# Fitting an antibody to a DUF433 domain-containing protein

How can an antibody cover a patch of nonpolar side chains while satisfying the charged and polar groups around it? That is the problem posed by this site on a bacterial DUF433 domain-containing protein, where strands and helices place leucine, valine, isoleucine and tyrosine beside acids, glutamines and arginines.

Target sequence: MSISIVAEPAPLTVDADGVIRVGGTRVTLDTIVAAFLDGATAEEIAQQYPSLDLADIYAAISYYLRHRPEVEAYLQQRRRLAEEVRRENERRFAPHGVRARLLARRQRRG

Starting antibody Fv: VH: EVQLVESGGGLVQPGGSLRLSCAASGFDFSLYTISWVRQAPGKGLEWVASIHPANGDTDYADSVKGRFTISADTSKNTAYLQMNSLRAEDTAVYYCARSLPEVRLLTLWGQGTLVTVSS VL: DIQMTQSPSSLSASVGDRVTITCRASQDIDNFLAWYQQKPGKAPKLLIYSAKILQSGVPSRFSGSGSGTDFTLTISSLQPEDFATYYCQQLDSSPYTFGQGTKVEIK

Co-folded model of the target and the binder:
């Protein structure tokens, strides 16, 4: 009997808003990468986010380390989108539709 | 290994149609935005179309809008570019490339497939 | 659309020379810029992202600088394998446009 070496997909999914989440949970790739860059071990991250399996945390970190340009560009865009939402809220748009306007702007940006 | 492979290029007459395929292997296709980028002989790179992995939203360059359709079949790990009403200026090598959603940093490219539109 | 203008369109230089290629954006794109190298008959290859950060495996003779509207790719000591065409691409907003390219010939 021999072990078959098969590529395993990263435990990452993307939702309709373009947000990458880890291990079938609501925890984002952003959260895992930020904690890792702040010096947390995967074990420390698992303690902070009990919904995550340790294997999925390691796999997310491995994905980041193997795909740094893609992930860093993604995280930069995520920060830009978060800043736009904050500015829209500060402009006191009380009516519904702030998220819809942001999503329309995001689609035009690409 | 991790790769993208284009196929379906060839010679076609003006006004004709052609369908390109972009087959992914070694990674989960559904995580990535797939883009087509073309390069006319001796010319620079031009983005053509992109498809968002989760919601299927598409975007097109003005030069191809209404004539080209990008699609994806996640069960086959493959994206497609249906090209209709082809013109001589569509002659190019067509590359597919991937990026994470919301960005177009193209870190993985296919080898390209040549489309020639000529009488 | 953001227009990306590269200079020069082509250049010839000797092995060992310092080569500088510039890329100018029609509006402020912060550091959202990538550089690609393309050799004849091959797909483009990413060299630099975020204006200044080298992709893994790229020789240290390559460097990027700039922010805002003016960006520079520098090859500190040109090697024979650096014969290629170089493209910048802005990643600030859709459509994510490319510069027209700079062809580098070794002479």
């Amino acid at each position: 009997m021999s072990i078959s070496i098969v590529a395993e997909p990263a435990p990452l999914t993307v939702d309709a808003d373009g947000v990458i989440r880890v291990g079938g949970t609501r925890v984002t790739l952003d959260t895992i990468v930020a904690a890792f860059l702040d010096g947390a071990t995967a074990e420390e991250i698992a303690q902070q986010y009990p919904s995550l399996d340790l294997a999925d945390i390691y796999a997310a970190i491995s994905y980041y380390l193997r795909h740094r340009p893609e992930v860093e560009a993604y995280l930069q865009q995520r920060r830009r989108l978060a800043e736009e939402v904050r500015r829209e809220n500060e402009r006191r748009f009380a009516p519904h539709g702030v998220r819809a306007r942001l999503l329309a702007r995001r689609q035009r940006r690409g | 290994e991790v790769q993208l492979v284009e196929s379906g290029g060839g010679l076609v007459q003006p006004g004709g149609s052609l369908r390109l395929s972009c087959a992914a292997s070694g990674f989960d296709f559904s995580l990535y935005t797939i883009s087509w980028v073309r390069q006319a002989p001796g010319k620079g790179l031009e983005w053509v179309a992109s498809i968002h992995p989760a919601n299927g939203d598409t975007d097109y360059a003005d030069s191809v809008k209404g004539r080209f359709t990008i699609s994806a079949d996640t069960s086959k790990n493959t994206a497609y570019l249906q090209m209709n009403s082809l013109r001589a200026e569509d002659t190019a090598v067509y590359y597919c490339a991937r990026s994470l959603p919301e960005v177009r940093l193209l870190t993985l490219w296919g080898q390209g497939t040549l489309v020639t539109v000529s009488s | 659309d953001i227009q990306m203008t590269q200079s020069p369109s082509s250049l010839s230089a000797s092995v060992g020379d310092r080569v500088t290629i510039t890329c100018r954006a029609s509006q402020d794109i912060d550091n959202f810029l990538a550089w690609y190298q393309q050799k004849p008959g091959k797909a483009p290859k990413l060299l630099i992202y975020s204006a200044k950060i080298l992709q893994s495996g790229v020789p240290s003779r390559f460097s990027g600088s700039g922010s805002g509207t003016d960006f520079t790719l520098t090859i500190s000591s040109l090697q024979p394998e650096d014969f290629a065409t170089y493209y910048c691409q802005q990643l600030d907003s859709s459509p994510y446009t490319f510069g027209q390219g700079t062809k580098v010939e070794i002479k």

None of these binders has been made or tested; all structures and binding effects are predictions. Numbering is sequential along each chain, not by an antibody scheme. Each variant is built on the running best, initially the starting design, and compared with it.

## Heavy-chain Leu31Asn + Leu105Gly

Does heavy-chain Leu31Asn + Leu105Gly make the association less stable? Yes, it is predicted to be far less stable. Heavy-chain Leu31, in CDR-H1, rests against target Leu12, Ile20 and Tyr63, while heavy-chain Leu105, in CDR-H3, covers target Pro69 and Ala73. The variant cannot be placed reliably on the target. A polar amide and a missing side chain probably sacrifice nonpolar contact, though their shares cannot be separated. Both leucines stay.

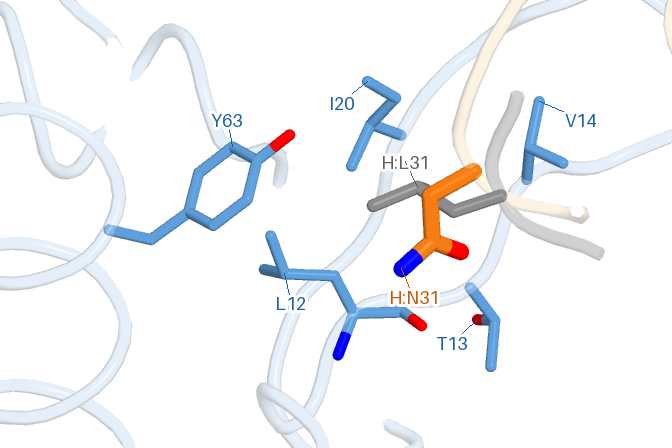
Heavy-chain Leu31Asn is overlaid on the earlier pose, with the old side chain gray, the new one orange, and target residues including Leu12, Ile20 and Tyr63 blue. In every panel, a dashed line is a polar contact in that particular model; some don't hold up in repeat predictions, and the text doesn't count them.

## Heavy-chain Tyr32Arg + Leu100Pro + light-chain Asp92Glu

Does heavy-chain Tyr32Arg + Leu100Pro + light-chain Asp92Glu hurt or help? It greatly hurts predicted binding and is dropped. In the running best, heavy-chain Tyr32 hydrogen-bonds to target Tyr63, and heavy-chain Leu100, in CDR-H3, nestles among target Ile20, Glu70, Val71 and Tyr74. Light-chain Asp92, in CDR-L3, forms a salt bridge with target Arg80. No dependable complex emerges for the variant. Proline may distort the loop, but any of the changes could contribute.

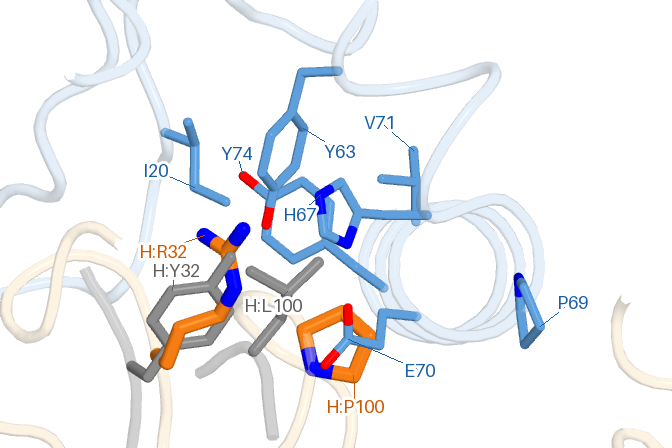
Heavy-chain Leu100Pro + Tyr32Arg is overlaid on the earlier pose near target Ile20, Tyr63, Glu70 and Tyr74.

## Heavy-chain Glu102Gly

Is there any binding benefit from heavy-chain Glu102Gly? Yes, a predicted benefit, and this becomes the running best. The CDR-H3 glutamate only grazes target Asp17, Gly18 and Gln77, and glycine keeps just the faint contact with Gln77. Removing a negative charge near target Asp17 plausibly relieves repulsion at little cost, although added loop flexibility could also matter.

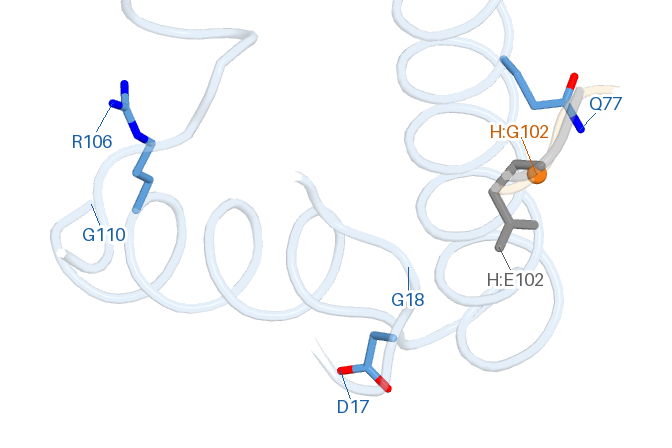
Heavy-chain Glu102Gly appears with target Asp17, Gly18 and Gln77.

## Heavy-chain Leu100Ala + light-chain Ile53Pro

Is heavy-chain Leu100Ala + light-chain Ile53Pro favorable for binding? No, it is predicted to be unfavorable and is not kept. Alanine reaches only target Glu70, giving up Ile20, Val71 and Tyr74. Heavy-chain Leu31 also loses target Ile20 and Tyr63, and heavy-chain Pro101 loses target Gly18. This suggests that the leucine helps seat its neighbors. Light-chain position 53, in CDR-L2, has no lasting contact in either form, but proline could act indirectly.

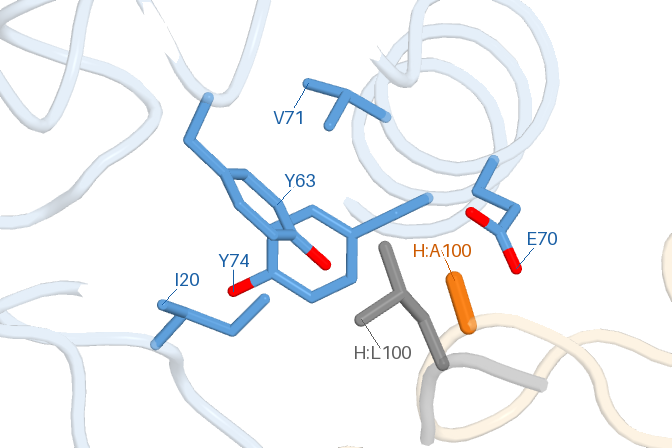
Heavy-chain Leu100Ala is shown with target Ile20, Glu70, Val71 and Tyr74.

## Heavy-chain His52Asn + Asp57Asn + light-chain Gln55Glu

Is heavy-chain His52Asn + Asp57Asn + light-chain Gln55Glu better, worse or a tie? Far worse in the prediction, so the running best stands. Beforehand, heavy-chain His52 in CDR-H2 leans on target Val14, light-chain Gln55 in CDR-L2 meets target Pro69, and heavy-chain Asp57 makes no consistent contact. Afterward the binding geometry is uncertain. These modest contacts do not explain so large a loss.

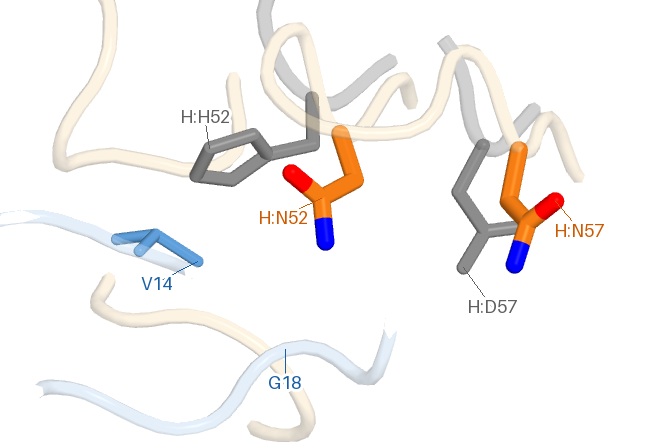
Heavy-chain His52Asn + Asp57Asn is drawn with target Val14 and Gly18.

## Heavy-chain Tyr32Leu + Arg98Leu + light-chain Leu91Asp

Does heavy-chain Tyr32Leu + Arg98Leu + light-chain Leu91Asp destabilize the association? Yes, the modelled association is much less stable, and the changes are discarded. Leucines can supply neither the hydrogen bond from heavy-chain Tyr32 to target Tyr63 nor the salt bridge from heavy-chain Arg98 to target Glu70. Light-chain Leu91 only brushes target Arg80. Losing the polar pairings is a likely cause, but the variant yields no trustworthy structure to check.

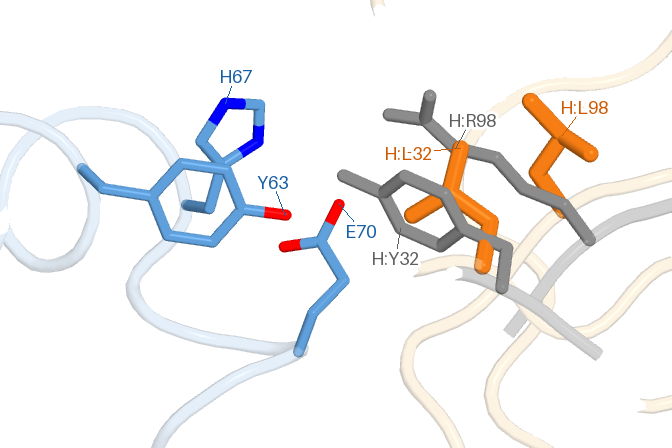
Heavy-chain Tyr32Leu + Arg98Leu appears beside target Tyr63, His67 and Glu70.

## Heavy-chain His52Asn + Leu100Phe

Does heavy-chain His52Asn + Leu100Phe help or hurt? It is predicted to hurt severely and is set aside. The changes replace the histidine against target Val14 and the leucine among target Ile20, Glu70, Val71 and Tyr74, leaving no convincing placement. Phenylalanine is nonpolar too, but its rigid ring may not fit the leucine's space. This pair cannot establish which change is responsible.

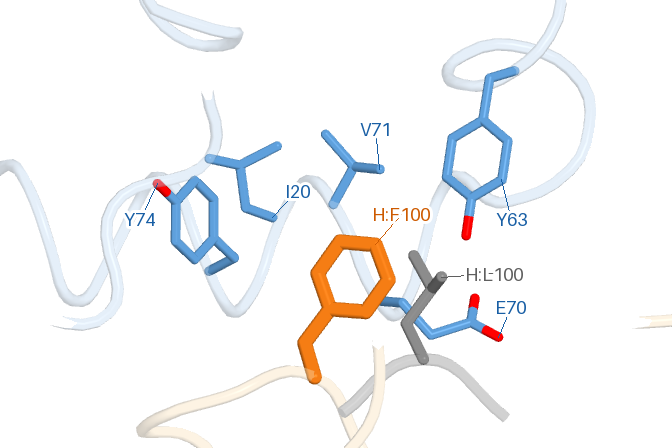
Heavy-chain Leu100Phe is shown with target Ile20, Glu70, Val71 and Tyr74.

## Heavy-chain Asp57Asn

Does heavy-chain Asp57Asn alone bring any benefit? None: it is a predicted liability, so aspartate stays. Neither the acid nor the amide at this CDR-H2 position holds a steady contact with the target, so the contacts leave the result unexplained.

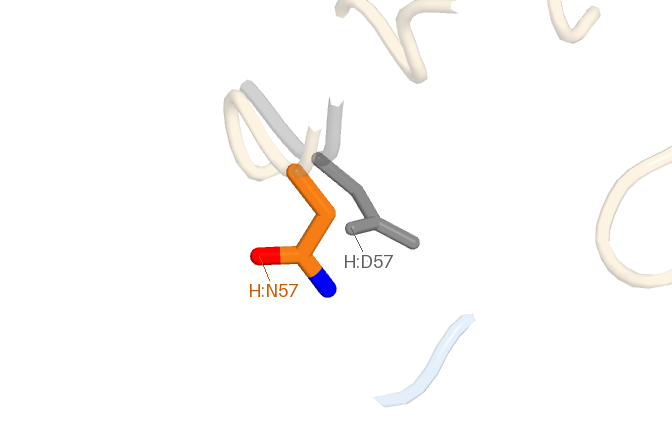
Heavy-chain Asp57Asn is shown with no target residue near enough to draw.

## Heavy-chain Ser30Asn + His52Asn

Is heavy-chain Ser30Asn + His52Asn a favorable change? Yes, it is computed to be favorable, and both asparagines join the running best. Heavy-chain position 30, in CDR-H1, skims target Val14 before and after, while position 52 goes from close to slight contact with that valine. No new interaction accounts for the gain. Still, heavy-chain Asn52 is acceptable here, which casts more suspicion on the phenylalanine it accompanied earlier.

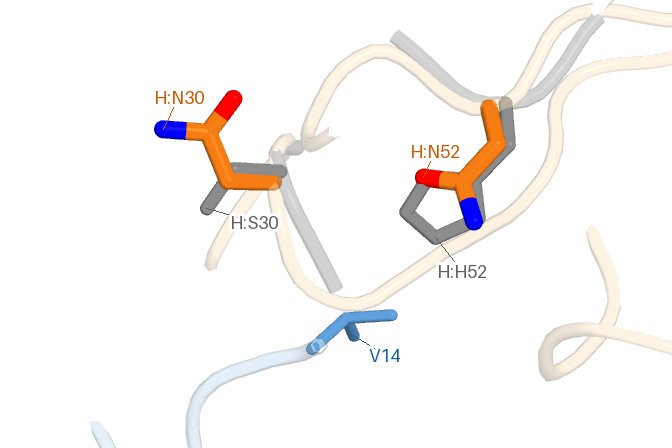
Heavy-chain Ser30Asn + His52Asn is drawn beside target Val14.

## Heavy-chain Tyr32His + light-chain Phe32Thr

How does heavy-chain Tyr32His + light-chain Phe32Thr rate: better, worse or a tie? Its predicted binding is far worse, and neither change is kept. Histidine loses the hydrogen bond to target Tyr63 and only grazes that residue and Glu70. In CDR-L1, threonine retains target Gln76 but loses the phenylalanine's contact with target Arg80. Heavy-chain Pro101 also slips off target Gly18. Both replacements may simply be too short.

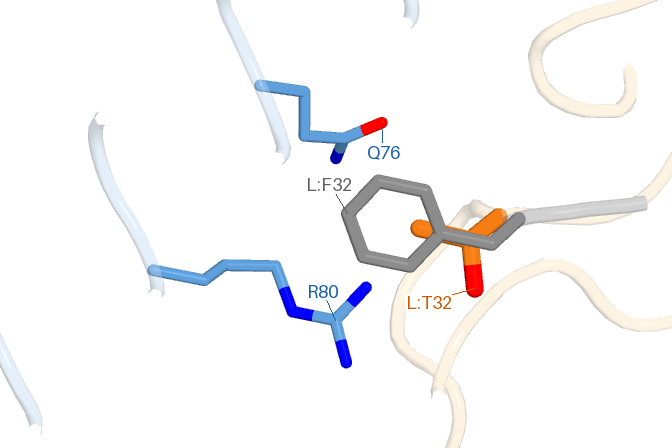
Light-chain Phe32Thr appears with target Gln76 and Arg80.

## Heavy-chain Asp57Asn, alongside Asn30 and Asn52

Does heavy-chain Asp57Asn make association less stable in the present running best? No, predicted stability is about the same, and the change is not adopted. Either side chain makes only glancing contact with target Ala16. The contrast with its earlier loss suggests that a change's effect depends on the surrounding sequence.

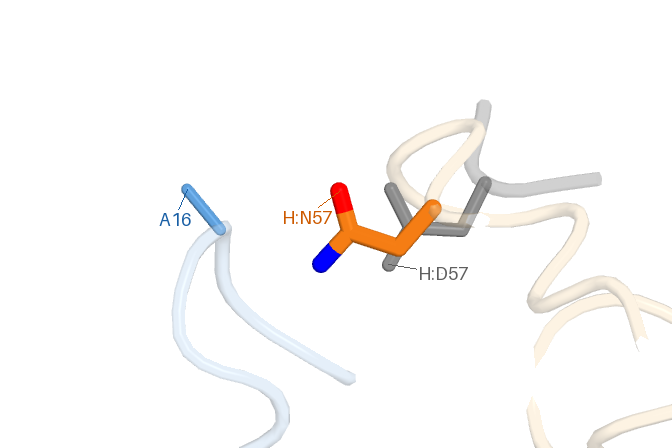
Heavy-chain Asp57Asn is shown near target Ala16.

## Heavy-chain Asp57Asn + Gly102Glu

Does heavy-chain Asp57Asn + Gly102Glu hurt or help? It hurts modelled binding, so the running best holds. Heavy-chain position 57 still brushes target Ala16, while the restored glutamate again approaches target Asp17 and Gly18. Because Asp57Asn alone is neutral in this background, the glutamate is the likely cause, consistent with repulsion between acids.

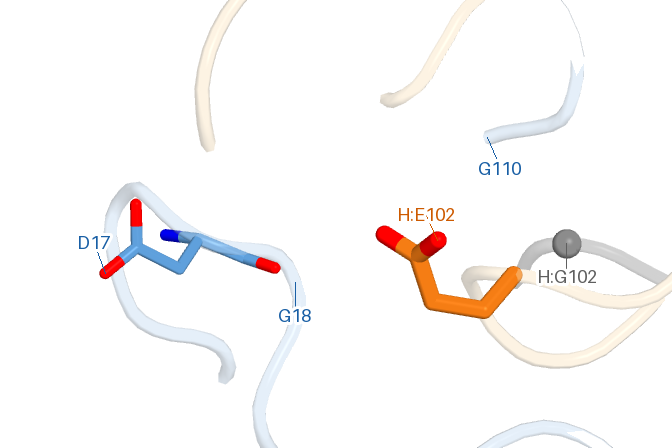
Heavy-chain Gly102Glu is drawn with target Asp17 and Gly18.

## Heavy-chain Asp57Asn + Arg104Gly + light-chain Gln55Glu

Is anything gained from heavy-chain Asp57Asn + Arg104Gly + light-chain Gln55Glu? Yes, binding is expected to benefit, and all three carry forward. Heavy-chain position 57 loses its faint touch on target Ala16, position 104 has no persistent contact either way, and light-chain position 55 still skims target Pro69.

The larger shifts surround target Gln77, which gains contact with light-chain Phe32 and a hydrogen bond to the backbone of light-chain Leu91, while losing heavy-chain Val103. Glycine may let CDR-H3 settle differently, but no variant isolates it.

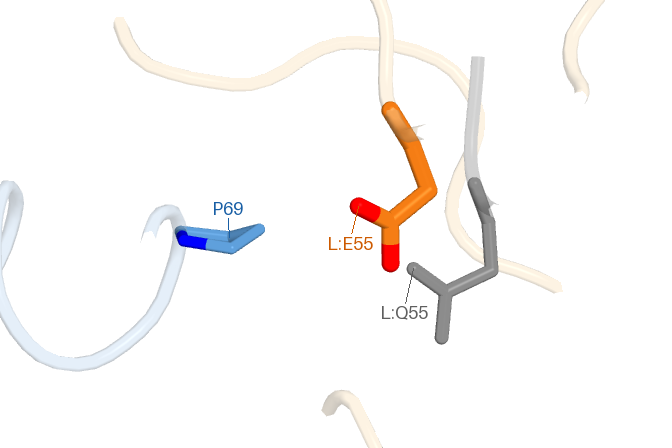
Light-chain Gln55Glu appears beside target Pro69.

## Heavy-chain Leu100Arg + light-chain Ser50Thr

Would heavy-chain Leu100Arg + light-chain Ser50Thr favor binding? No, the prediction is strongly unfavorable, and the pair is dropped. Arginine brings a charge where leucine meets target Ile20, Val71 and Tyr74, probably a costly burial even with target Glu70 nearby. Threonine might also disturb the hydrogen bond from light-chain Ser50 to target Gln76. The variant's own contacts cannot be assigned with confidence.

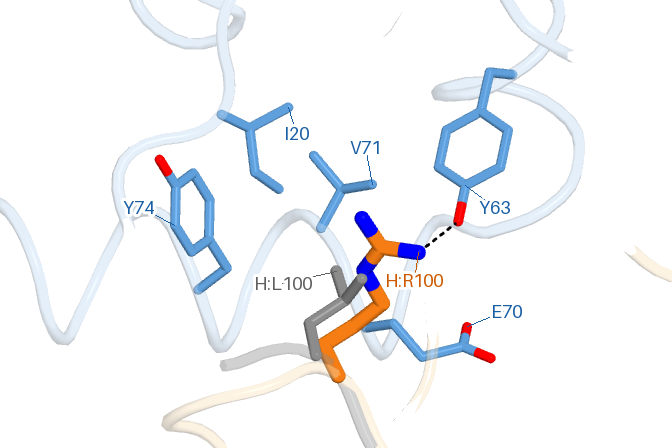
Heavy-chain Leu100Arg is shown with target Ile20, Glu70, Val71 and Tyr74.

## Heavy-chain Pro101Glu + light-chain Asn31Asp

Is heavy-chain Pro101Glu + light-chain Asn31Asp better, worse or tied? It is computed to be far worse, leaving the running best unchanged. Heavy-chain Pro101 lies against target Val14 and Gly18, and light-chain Asn31 hydrogen-bonds to target Gln76. With the two acids, no reliable arrangement is found. Glutamate may sacrifice proline's shape and nonpolar contact, while aspartate lacks the amide's hydrogen-bond donor; either could matter.

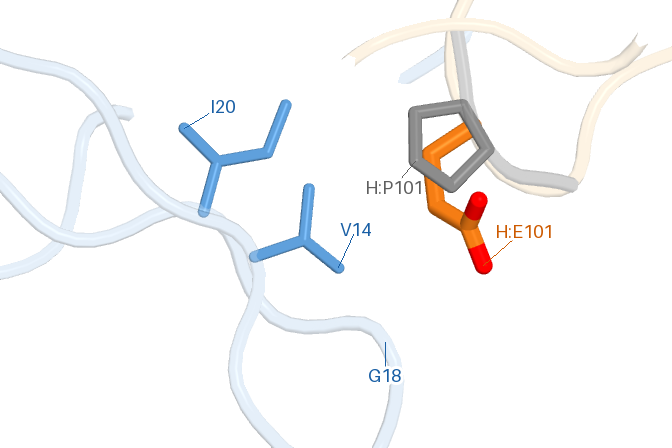
Heavy-chain Pro101Glu is drawn with target Val14, Gly18 and Ile20.

## Light-chain Asp92Met + Tyr96Trp

Does light-chain Asp92Met + Tyr96Trp make association less stable? No, it is predicted to become more stable, and both CDR-L3 changes are kept. Methionine gives up the salt bridge to target Arg80 but lies against that residue, while its backbone hydrogen-bonds to target Gln77 as well as Arg80. Tryptophan just reaches target Gln77, where tyrosine has no regular contact. Heavy-chain Asn55 also gains a hydrogen bond to the backbone of target Asp15. Together these gains may outweigh the lost charge pair, though neither change can claim sole credit.

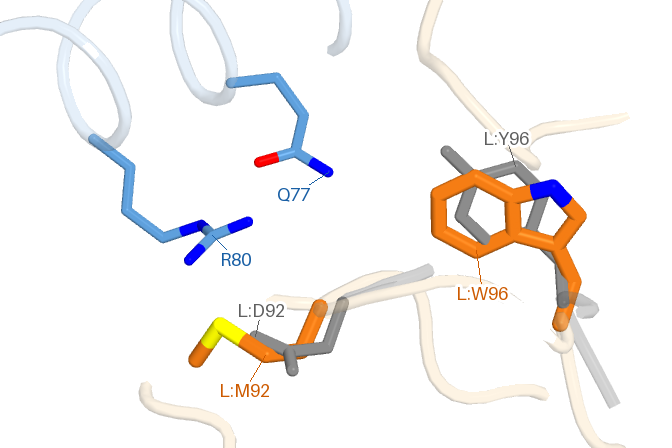
Light-chain Asp92Met + Tyr96Trp appears with target Gln77 and Arg80.

## The combined changes

The overall best carries heavy-chain Ser30Asn + His52Asn + Asp57Asn + Glu102Gly + Arg104Gly and light-chain Gln55Glu + Asp92Met + Tyr96Trp. It is predicted to bind far better than the start, with a confidently modelled interface. It even includes heavy-chain His52Asn + Asp57Asn + light-chain Gln55Glu, a trio that fares very poorly in an earlier background.

Final sequence: VH: EVQLVESGGGLVQPGGSLRLSCAASGFDFNLYTISWVRQAPGKGLEWVASINPANGNTDYADSVKGRFTISADTSKNTAYLQMNSLRAEDTAVYYCARSLPGVGLLTLWGQGTLVTVSS VL: DIQMTQSPSSLSASVGDRVTITCRASQDIDNFLAWYQQKPGKAPKLLIYSAKILESGVPSRFSGSGSGTDFTLTISSLQPEDFATYYCQQLMSSPWTFGQGTKVEIK

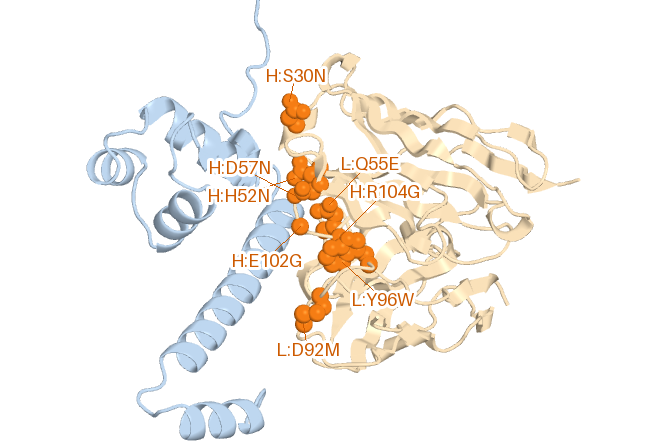
The whole final complex shows the target in pale blue and the binder in pale orange, with side chains that differ from the start as orange spheres.

What, then, does this target want? The predictions favor a nonpolar center, with heavy-chain Leu31, Leu100 and Pro101 covering the surface around target Ile20, and heavy-chain Val103 and Leu105 against the helix at target Ala73. Around it they favor matched polar partners: heavy-chain Tyr32 for target Tyr63, heavy-chain Arg98 and Thr107 for target Glu70, heavy-chain Asn55 for the target backbone, light-chain Tyr49 for target Glu72, and light-chain Asn31 for target Gln76. Near target Gln77 and Arg80, they favor the broad contact of light-chain Phe32 and Met92 plus backbone hydrogen bonds, with no need for a salt bridge.

The predictions argue against an acid at heavy-chain position 102, near target Asp17. With less certainty, because the changes come in groups, they also discourage shrinking, enlarging or charging heavy-chain Leu100, making its nonpolar neighbors polar, and shortening the aromatic residue at position 32 of either chain.